# Minibinder interface with a cyanobacterial PfkB domain protein

The target was a carbohydrate kinase PfkB domain-containing protein from Cyanophyceae.

Target sequence: MARGLFVGLMTLDCLYRVDHVPAANEKLVAQDCLLLAGGPATNAAVTFAHLGHQATVMGALGQHPLTQLIRAELSQHGVAIAPLLSDTPEPPPLSTSLITLATGERAVVSRNAVGRQRHRHRSWRLP

Starting binder sequence: DDDKVYLAISKNAGGIDFREDDVILLPVESLEDGNEVDGFGGIPLKDPEKRKKIKDQVLKILDAIDEKASDEEKLELLRELLRIVNQ

Modelled complex:
């Protein structure tokens, strides 16, 4: 049994499975909705714990009620949390993904908490 | 074996630059982080002294976590870890 320290964002990811990405003003009903703790280091920590090792995630995690969803999911996977900035009232970073059932393609909207990192929707030229 | 320590650090750059499999879990004693993170490349950890410094600092952080260190103490220890890694 090994020990791992995983440093990074702990995000709350909302994943919808849909038939297609909706057009403007279109209302869809998703086939499925999952709420997950996310982020690269967080995902690695969950995998590490699943392999039977001791995983600790270190990152910003404050007092906002949404952080309880992250804490609950990581606890269920046996992942320990070492919070930083634990007094902040700010919400955790959020993302929403639409996953198209036919293709597996993803459309992602995210809002990272630290430094207000830019969105990753840059498939067109920036004017 | 049971004393192996792993470190994974993601950049705080907004996420998608780090795929979920960008973090390769290697013993700190082995050779490299094995990641595709830009400035961290998978090659730089061939120096045994640097690996030992990283392992020692990770264990120090884990001990501080077990001892309920304050946020400020954890941040200071993390900053020192990052300084060692970037040497």

All structures were computed, and the effect of each replacement was inferred from those predictions rather than measured.

## The binder's strand and helices

The first trial made Tyr6→Phe and Leu62→Glu in the starting binder, the initial template, and the predicted call was reduced binding. In the binder's strand, the new phenylalanine kept the tyrosine's contacts with target Ala2 and Phe48 and its backbone hydrogen bonds to Arg3 and Leu5. In the first helix, Leu62 had rested against target Arg3 and Leu5. Glu62 instead formed a salt bridge to Arg3, while binder Asp66 lost its own. Giving up nonpolar contact merely to relocate a salt bridge was probably a poor exchange.

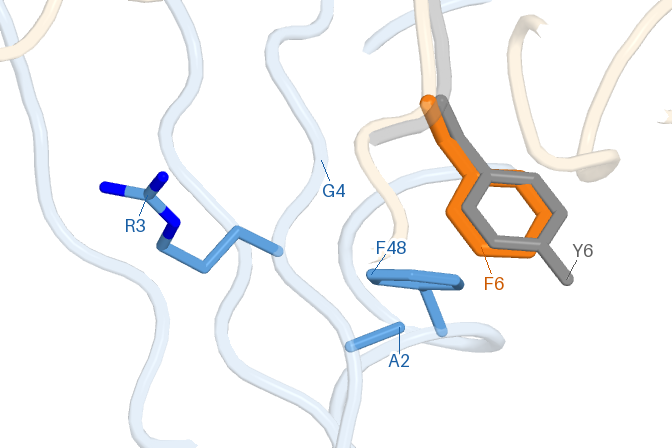
Tyr6→Phe near target Ala2, Arg3 and Phe48, with the old side chain gray, the new one orange and target residues blue. Dashes in these pictures mark polar contacts in a single prediction; the text goes by what most predictions agree on, which may be fewer bonds.

For Ala8→Leu with Phe18→Leu, the computed result was parity with the template. Leu8 preserved the strand's backbone bonds to target Leu5 and Val7, and reached past Phe6 to Ala41. Binder Val37 also met target Phe48, while loop position 18 had no lasting contact in either form. The added contacts brought no net benefit, and the template stayed.

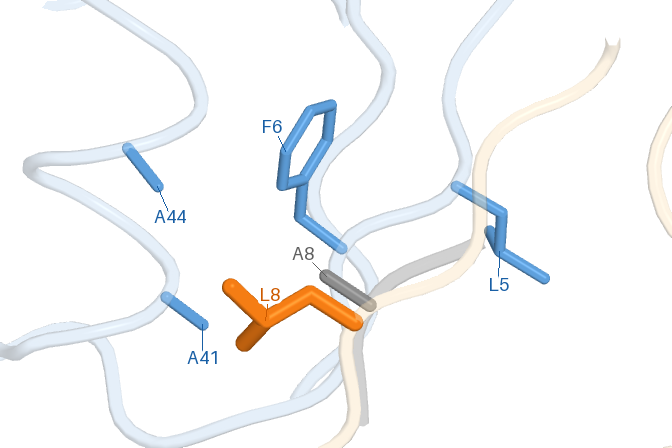
Ala8→Leu beside target Leu5, Phe6, Ala41 and Ala44.

Following Ala8→Phe and Asp63→Gln, the target was predicted to be bound about as well as before. Phe8 kept the same backbone bonds and extended over target Phe6, Pro40, Ala41 and Ala44. In the first helix, Gln63 lost the aspartate's faint contact with target Arg3. Position 8 appeared to have room for large nonpolar groups without rewarding them, so alanine was retained.

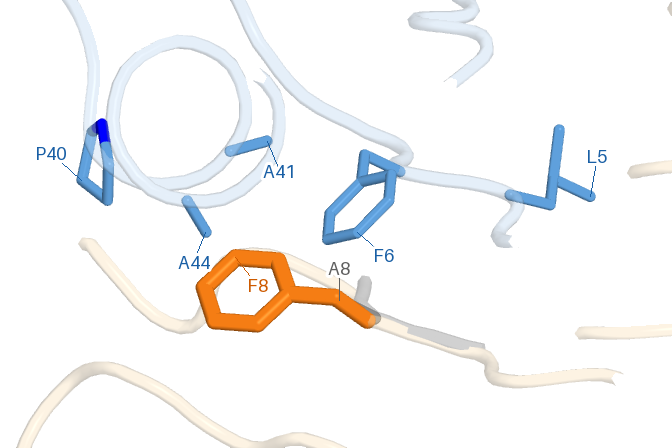
Ala8→Phe among target Phe6, Pro40, Ala41 and Ala44.

Introducing Gly14→Ser and Asp71→His lowered the predicted affinity. Loop residue Ser14 gained a contact with target Gly59. In the second helix, Asp71 had lain against target Leu84 and hydrogen-bonded to the Leu85 and Ser86 backbone and the Ser86 side chain. His71 still bonded to Ser86 and reached the Pro83 backbone, but left Leu84 and Leu85. A compact carboxylate may suit this loop better, since it readily accepts bonds from backbone amides, though Ser14 could also have contributed.

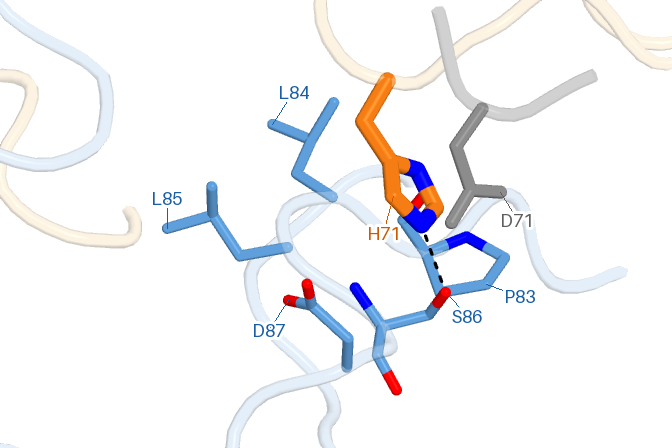
Asp71→His beside the target segment from Pro83 to Asp87.

The next trial paired Ile9→Tyr with Leu62→Glu, and the predicted call was sharply reduced binding. Ile9 had sat against target Val7, and Leu62 against Arg3 and Leu5. The variant could not be placed reliably, so its contacts were unknown. Glu62 had previously accompanied a smaller loss, which suggested that a bulky ring at strand position 9 added to the damage.

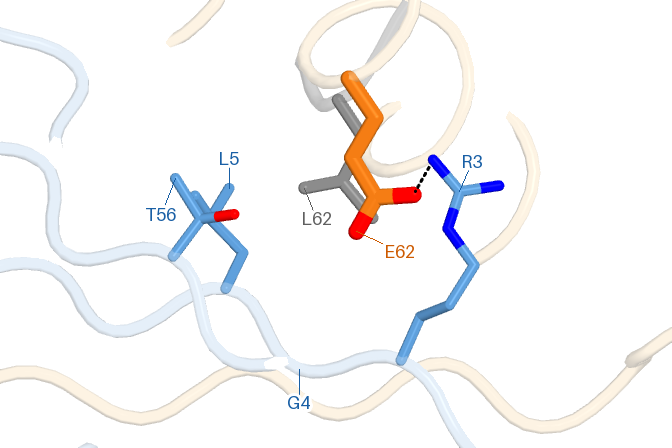
Leu62→Glu near target Arg3, Gly4, Leu5 and Thr56.

For Ile65→Leu with Leu78→Ile, the computed result was a loss relative to the template. Leu65, in the first helix, still met target Met58 and Ala82. Ile78, in the second, kept Met58 but no longer reached Val7, and binder Ile61 came away from Met58. These replacements changed only side-chain branching, suggesting that this nonpolar patch depended on shape as well as hydrophobicity.

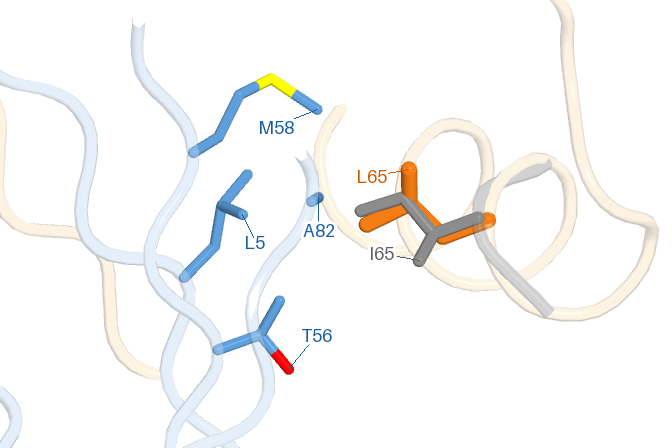
Ile65→Leu near target Leu5, Thr56, Met58 and Ala82.

## The loops and their helical neighbours

Following Asn12→Asp and Val37→Phe, the target was predicted to be bound better, and this variant became the template. Asn12 had only grazed target Leu9, whereas Asp12 settled against Gly8 and Leu9 and hydrogen-bonded to the Leu9 backbone. Val37 had made no lasting contact, but Phe37 reached the target's helical Phe48 and Leu51, a nonpolar surface well suited to an aromatic ring. In the adjusted complex, binder Gly14 also formed a backbone bond with target Ala60, and binder Ile16 met Leu85. Either replacement, or both, could have produced the gain.

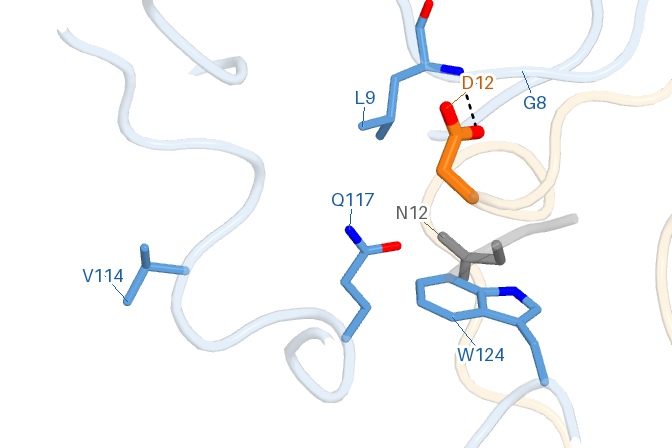
Asn12→Asp with target Gly8, Leu9, Val114, Gln117 and Trp124.

Introducing Asp12→Asn and Asp66→Glu into this template lowered the predicted affinity. The restored asparagine left target Gly8 and Leu9 and only brushed Ser123, while binder Ile16 lost Leu85. Glu66 had the same charge as the aspartate but did not maintain the salt bridge to target Arg3. The result was consistent with a role for either aspartate without separating them.

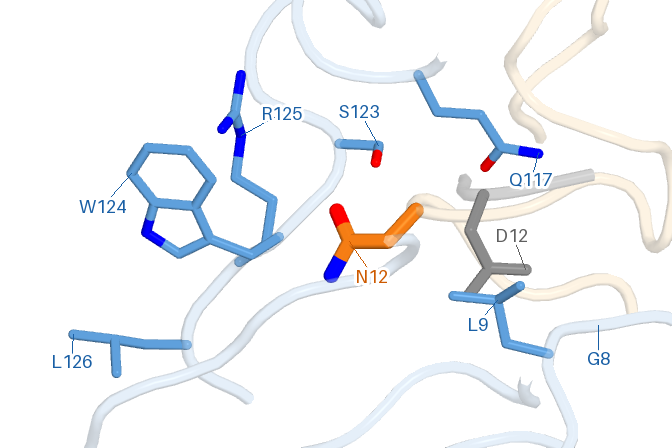
Asp12→Asn with target Gly8, Leu9, Gln117 and Ser123 to Leu126.

Glu20→Arg and Leu75→His came next, and the predicted call was reduced binding. Loop position 20 had no stable partner on the target with either charge. In the second helix, Leu75 had lain against target Leu84, which the more polar histidine scarcely reached. Binder Asp12 also lost target Gly8. Weakening the leucine pairing was a plausible cause.

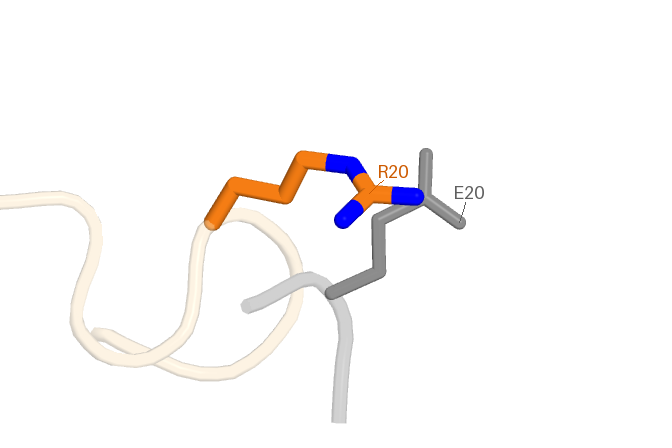
Glu20→Arg, with the old binder overlaid on the new pose and no target residue near enough to draw.

For Gly15→Glu with Phe40→Leu, the computed result was parity, and neither was carried forward. Gly15 had lightly touched target Leu9, Ala60, Leu85 and Arg116, and Phe40 had rested on Ala44. Neither new loop residue held a contact. Binder Asp12 also lost target Gly8, Gly14 lost its bond to Ala60, and Phe37 lost Phe48. The contacts did not explain why the prediction held up.

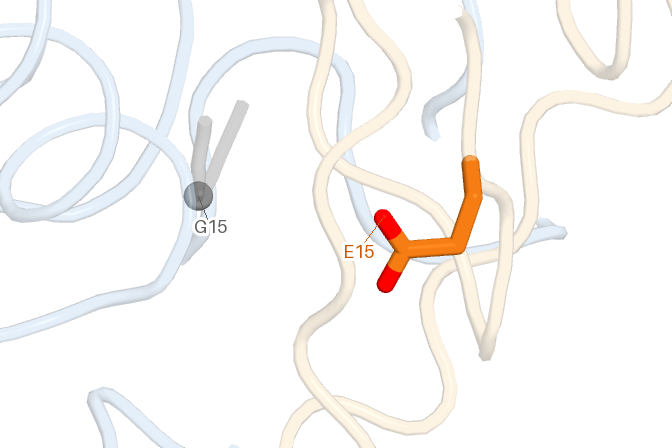
Gly15→Glu, with the old binder superposed on the new pose and no target residue close enough to show.

Following Asp38→Pro and Leu62→Phe, the target was predicted to be bound better, and both entered the template. Loop position 38 stayed clear of the target, so any effect of proline was presumably indirect, perhaps stiffening the loop beside Phe37. Phe62 kept the leucine's contacts with target Arg3 and Leu5 and added Gly4. A flat ring can lie close to a strand where glycine leaves the backbone exposed, which may have helped. Binder Val28 also gained target Phe6, while Ile16 lost Leu85.

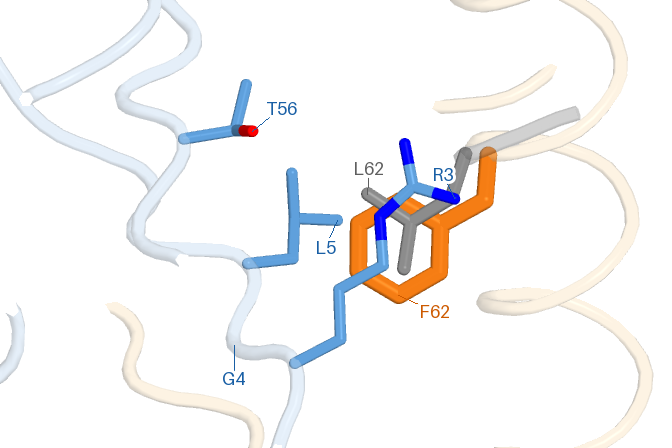
Leu62→Phe against target Arg3, Gly4, Leu5 and Thr56.

Introducing Leu25→Phe and Leu59→Asp greatly lowered the predicted affinity. Neither position held a target contact in the template or the variant. Binder Val28 lost target Phe6, while Asp1 gained Met1 and Lys74 gained Leu84. These changes hardly accounted for so large a loss. A charge at position 59 in the first helix, or a ring in the loop, may have disturbed the binder's own fold.

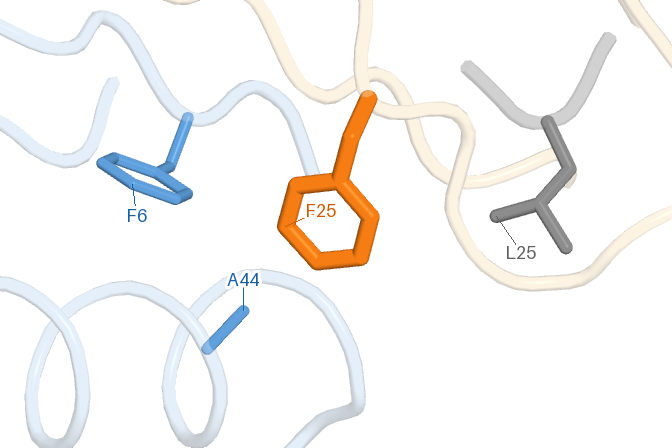
Leu25→Phe near target Phe6 and Ala44, with the old binder overlaid on the new pose.

## The strand pairing and its surroundings

With Ile9→Trp and Arg19→Trp, the predicted call was sharply reduced binding. Trp9 still met target Val7, and Trp19 skimmed His121 where the arginine had made no lasting contact. Beyond the strand, however, binder Ser10 lost a hydrogen bond to the target Val7 backbone, Asp12 lost Gly8, and Gly14 lost its bond to Ala60. Bulk at position 9 may have displaced this stretch, which would also fit the earlier tyrosine result, although neither ring was tested alone.

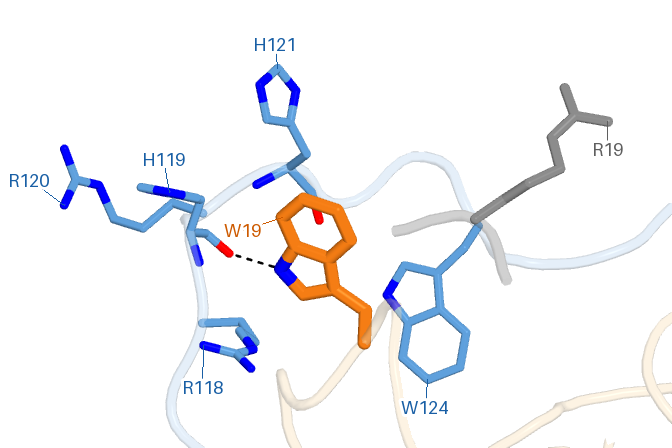
Arg19→Trp near target Arg118 to His121 and Trp124, with the old binder superposed on the new pose.

For Tyr6→Leu with Leu75→Ile, the computed result was a loss. Leu6 kept the backbone bonds and target Phe48, but exchanged Ala2 for target Phe6. Ile75 still met target Leu84. Binder Ile16, Phe40 and Lys74 gained contacts, whereas Val28 lost target Phe6, Phe37 lost Leu51 and Leu78 lost Met58. Both replacements stayed nonpolar, so their altered shapes probably favored a less snug arrangement.

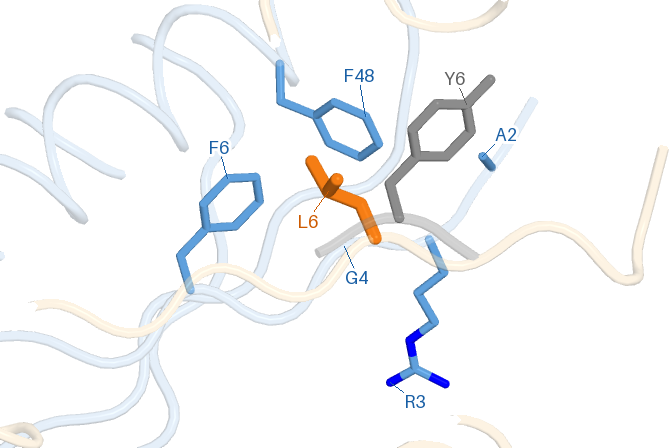
Tyr6→Leu among target Ala2, Arg3, Gly4, Phe6 and Phe48.

Following Val58→Leu and Leu78→Phe, the target was predicted to be bound less well. Both larger helix residues kept their partners, Leu58 on target Leu5 and Phe78 on Val7 and Met58. Binder Ile65 and Lys74, however, both lost target Met58. The added volume may have propped the helices away from an already filled patch.

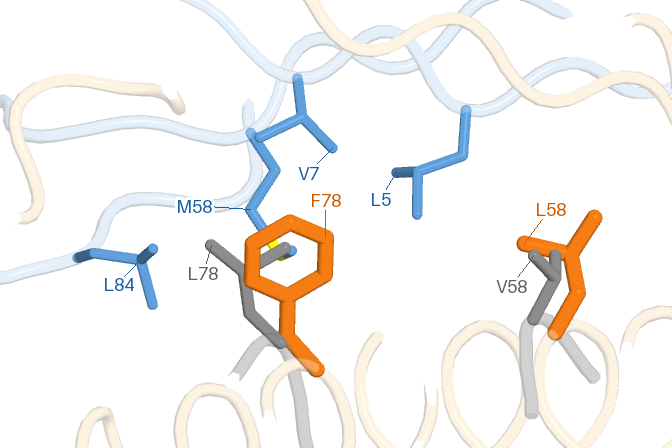
Leu78→Phe and Val58→Leu around target Leu5, Val7, Met58 and Leu84.

Introducing Gly14→Asn and Ile61→Tyr greatly lowered the predicted affinity, and the binder adopted a different placement. Asn14 lacked the glycine's backbone bond to target Ala60 and only grazed Arg120, His121 and Trp124. Tyr61, in the first helix, left target Leu5 and Met58 to touch and hydrogen-bond with Thr56. The new polar bond apparently did not compensate for the nonpolar contacts, though losing glycine's flexibility may also have mattered.

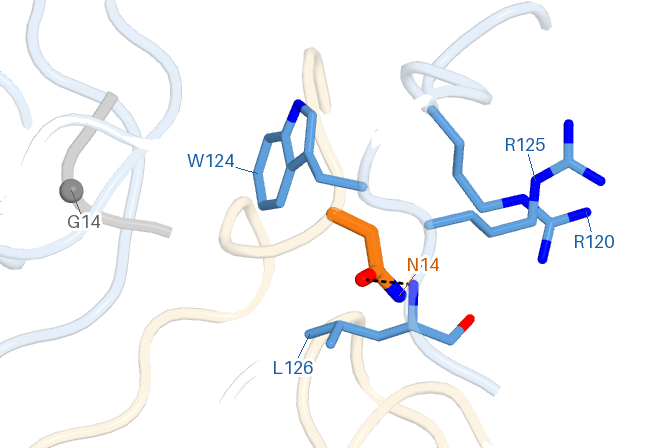
Gly14→Asn near target Arg120, Trp124, Arg125 and Leu126, with the old binder overlaid on the new pose.

For Tyr6→Lys together with Ile65→Trp, the predicted call was sharply reduced binding. No trustworthy arrangement emerged, leaving only the old contacts as a guide. Lysine put a charge where the tyrosine ring had met target Ala2 and Phe48, and tryptophan added considerable bulk where isoleucine had met Met58 and Ala82. Either could have disrupted the fit.

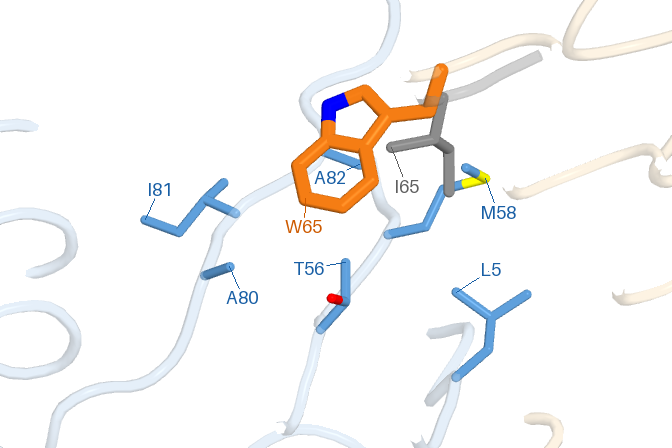
Ile65→Trp near target Leu5, Thr56, Met58 and Ala80 to Ala82.

For Asp17→Tyr with Glu20→Asp, the computed result was a large loss. Neither loop position held a target contact before or after. Nearby, however, binder Asp12 lost target Gly8 and its bond to the Leu9 backbone, and Gly14 lost its bond to Ala60. The replacements may have reshaped the loop, but the contacts alone did not explain the size of the loss.

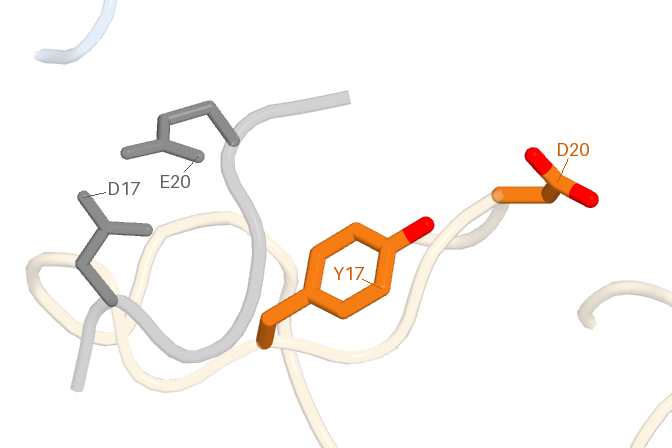
Asp17→Tyr and Glu20→Asp, with the old binder superposed on the new pose and no target residue near enough to draw.

## The assembled interface

The best design carried Asn12→Asp, Val37→Phe, Asp38→Pro and Leu62→Phe. It was predicted to bind far better than the starting binder, with a confidently modelled interface.

Its sequence: DDDKVYLAISKDAGGIDFREDDVILLPVESLEDGNEFPGFGGIPLKDPEKRKKIKDQVLKIFDAIDEKASDEEKLELLRELLRIVNQ

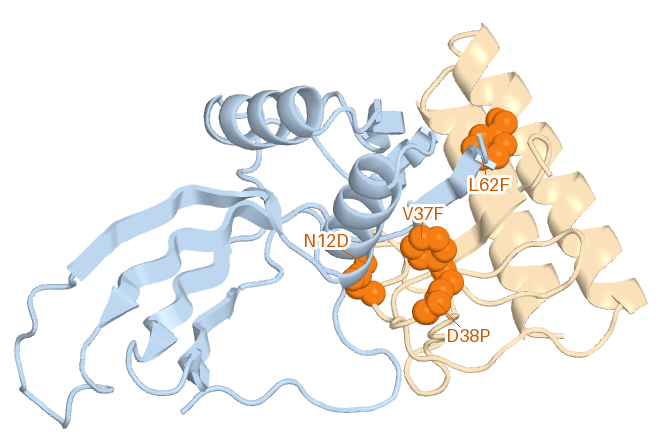
The final complex, with the target pale blue, the binder pale orange and side chains that differ from the start as orange spheres.

## What the target wants

The predictions favored a strand pairing in which binder residues 4 to 10 made backbone bonds with target Arg3, Leu5 and Val7. Along it, they favored Tyr6 against target Ala2 and Phe48, and Ile9 against Val7. Position 8 tolerated alanine, leucine or phenylalanine.

From the helices, they favored closely fitted aliphatic side chains: Val58, Ile61, Ile65 and Leu78 over target Leu5, Val7, Met58 and Ala82, and Leu75 against Leu84. The improved designs placed aromatic rings at position 62, over target Arg3 to Leu5, and at position 37, against Phe48 and Leu51. The preferred polar contacts came from short acidic residues: Asp12 at the target Leu9 backbone, Asp66 at Arg3, and Asp71 at Leu85 and Ser86. Glycine at 14 and proline at 38 completed the favored loops.

Because replacements came in pairs, these individual preferences remained inferences. The predictions argued against large rings at binder positions 9, 61, 65 and 78, charged residues at 6, 59 and 62, and histidine at 71 or 75. They also argued against treating similar nonpolar residues as interchangeable, or assuming that positions without a target contact were free to change.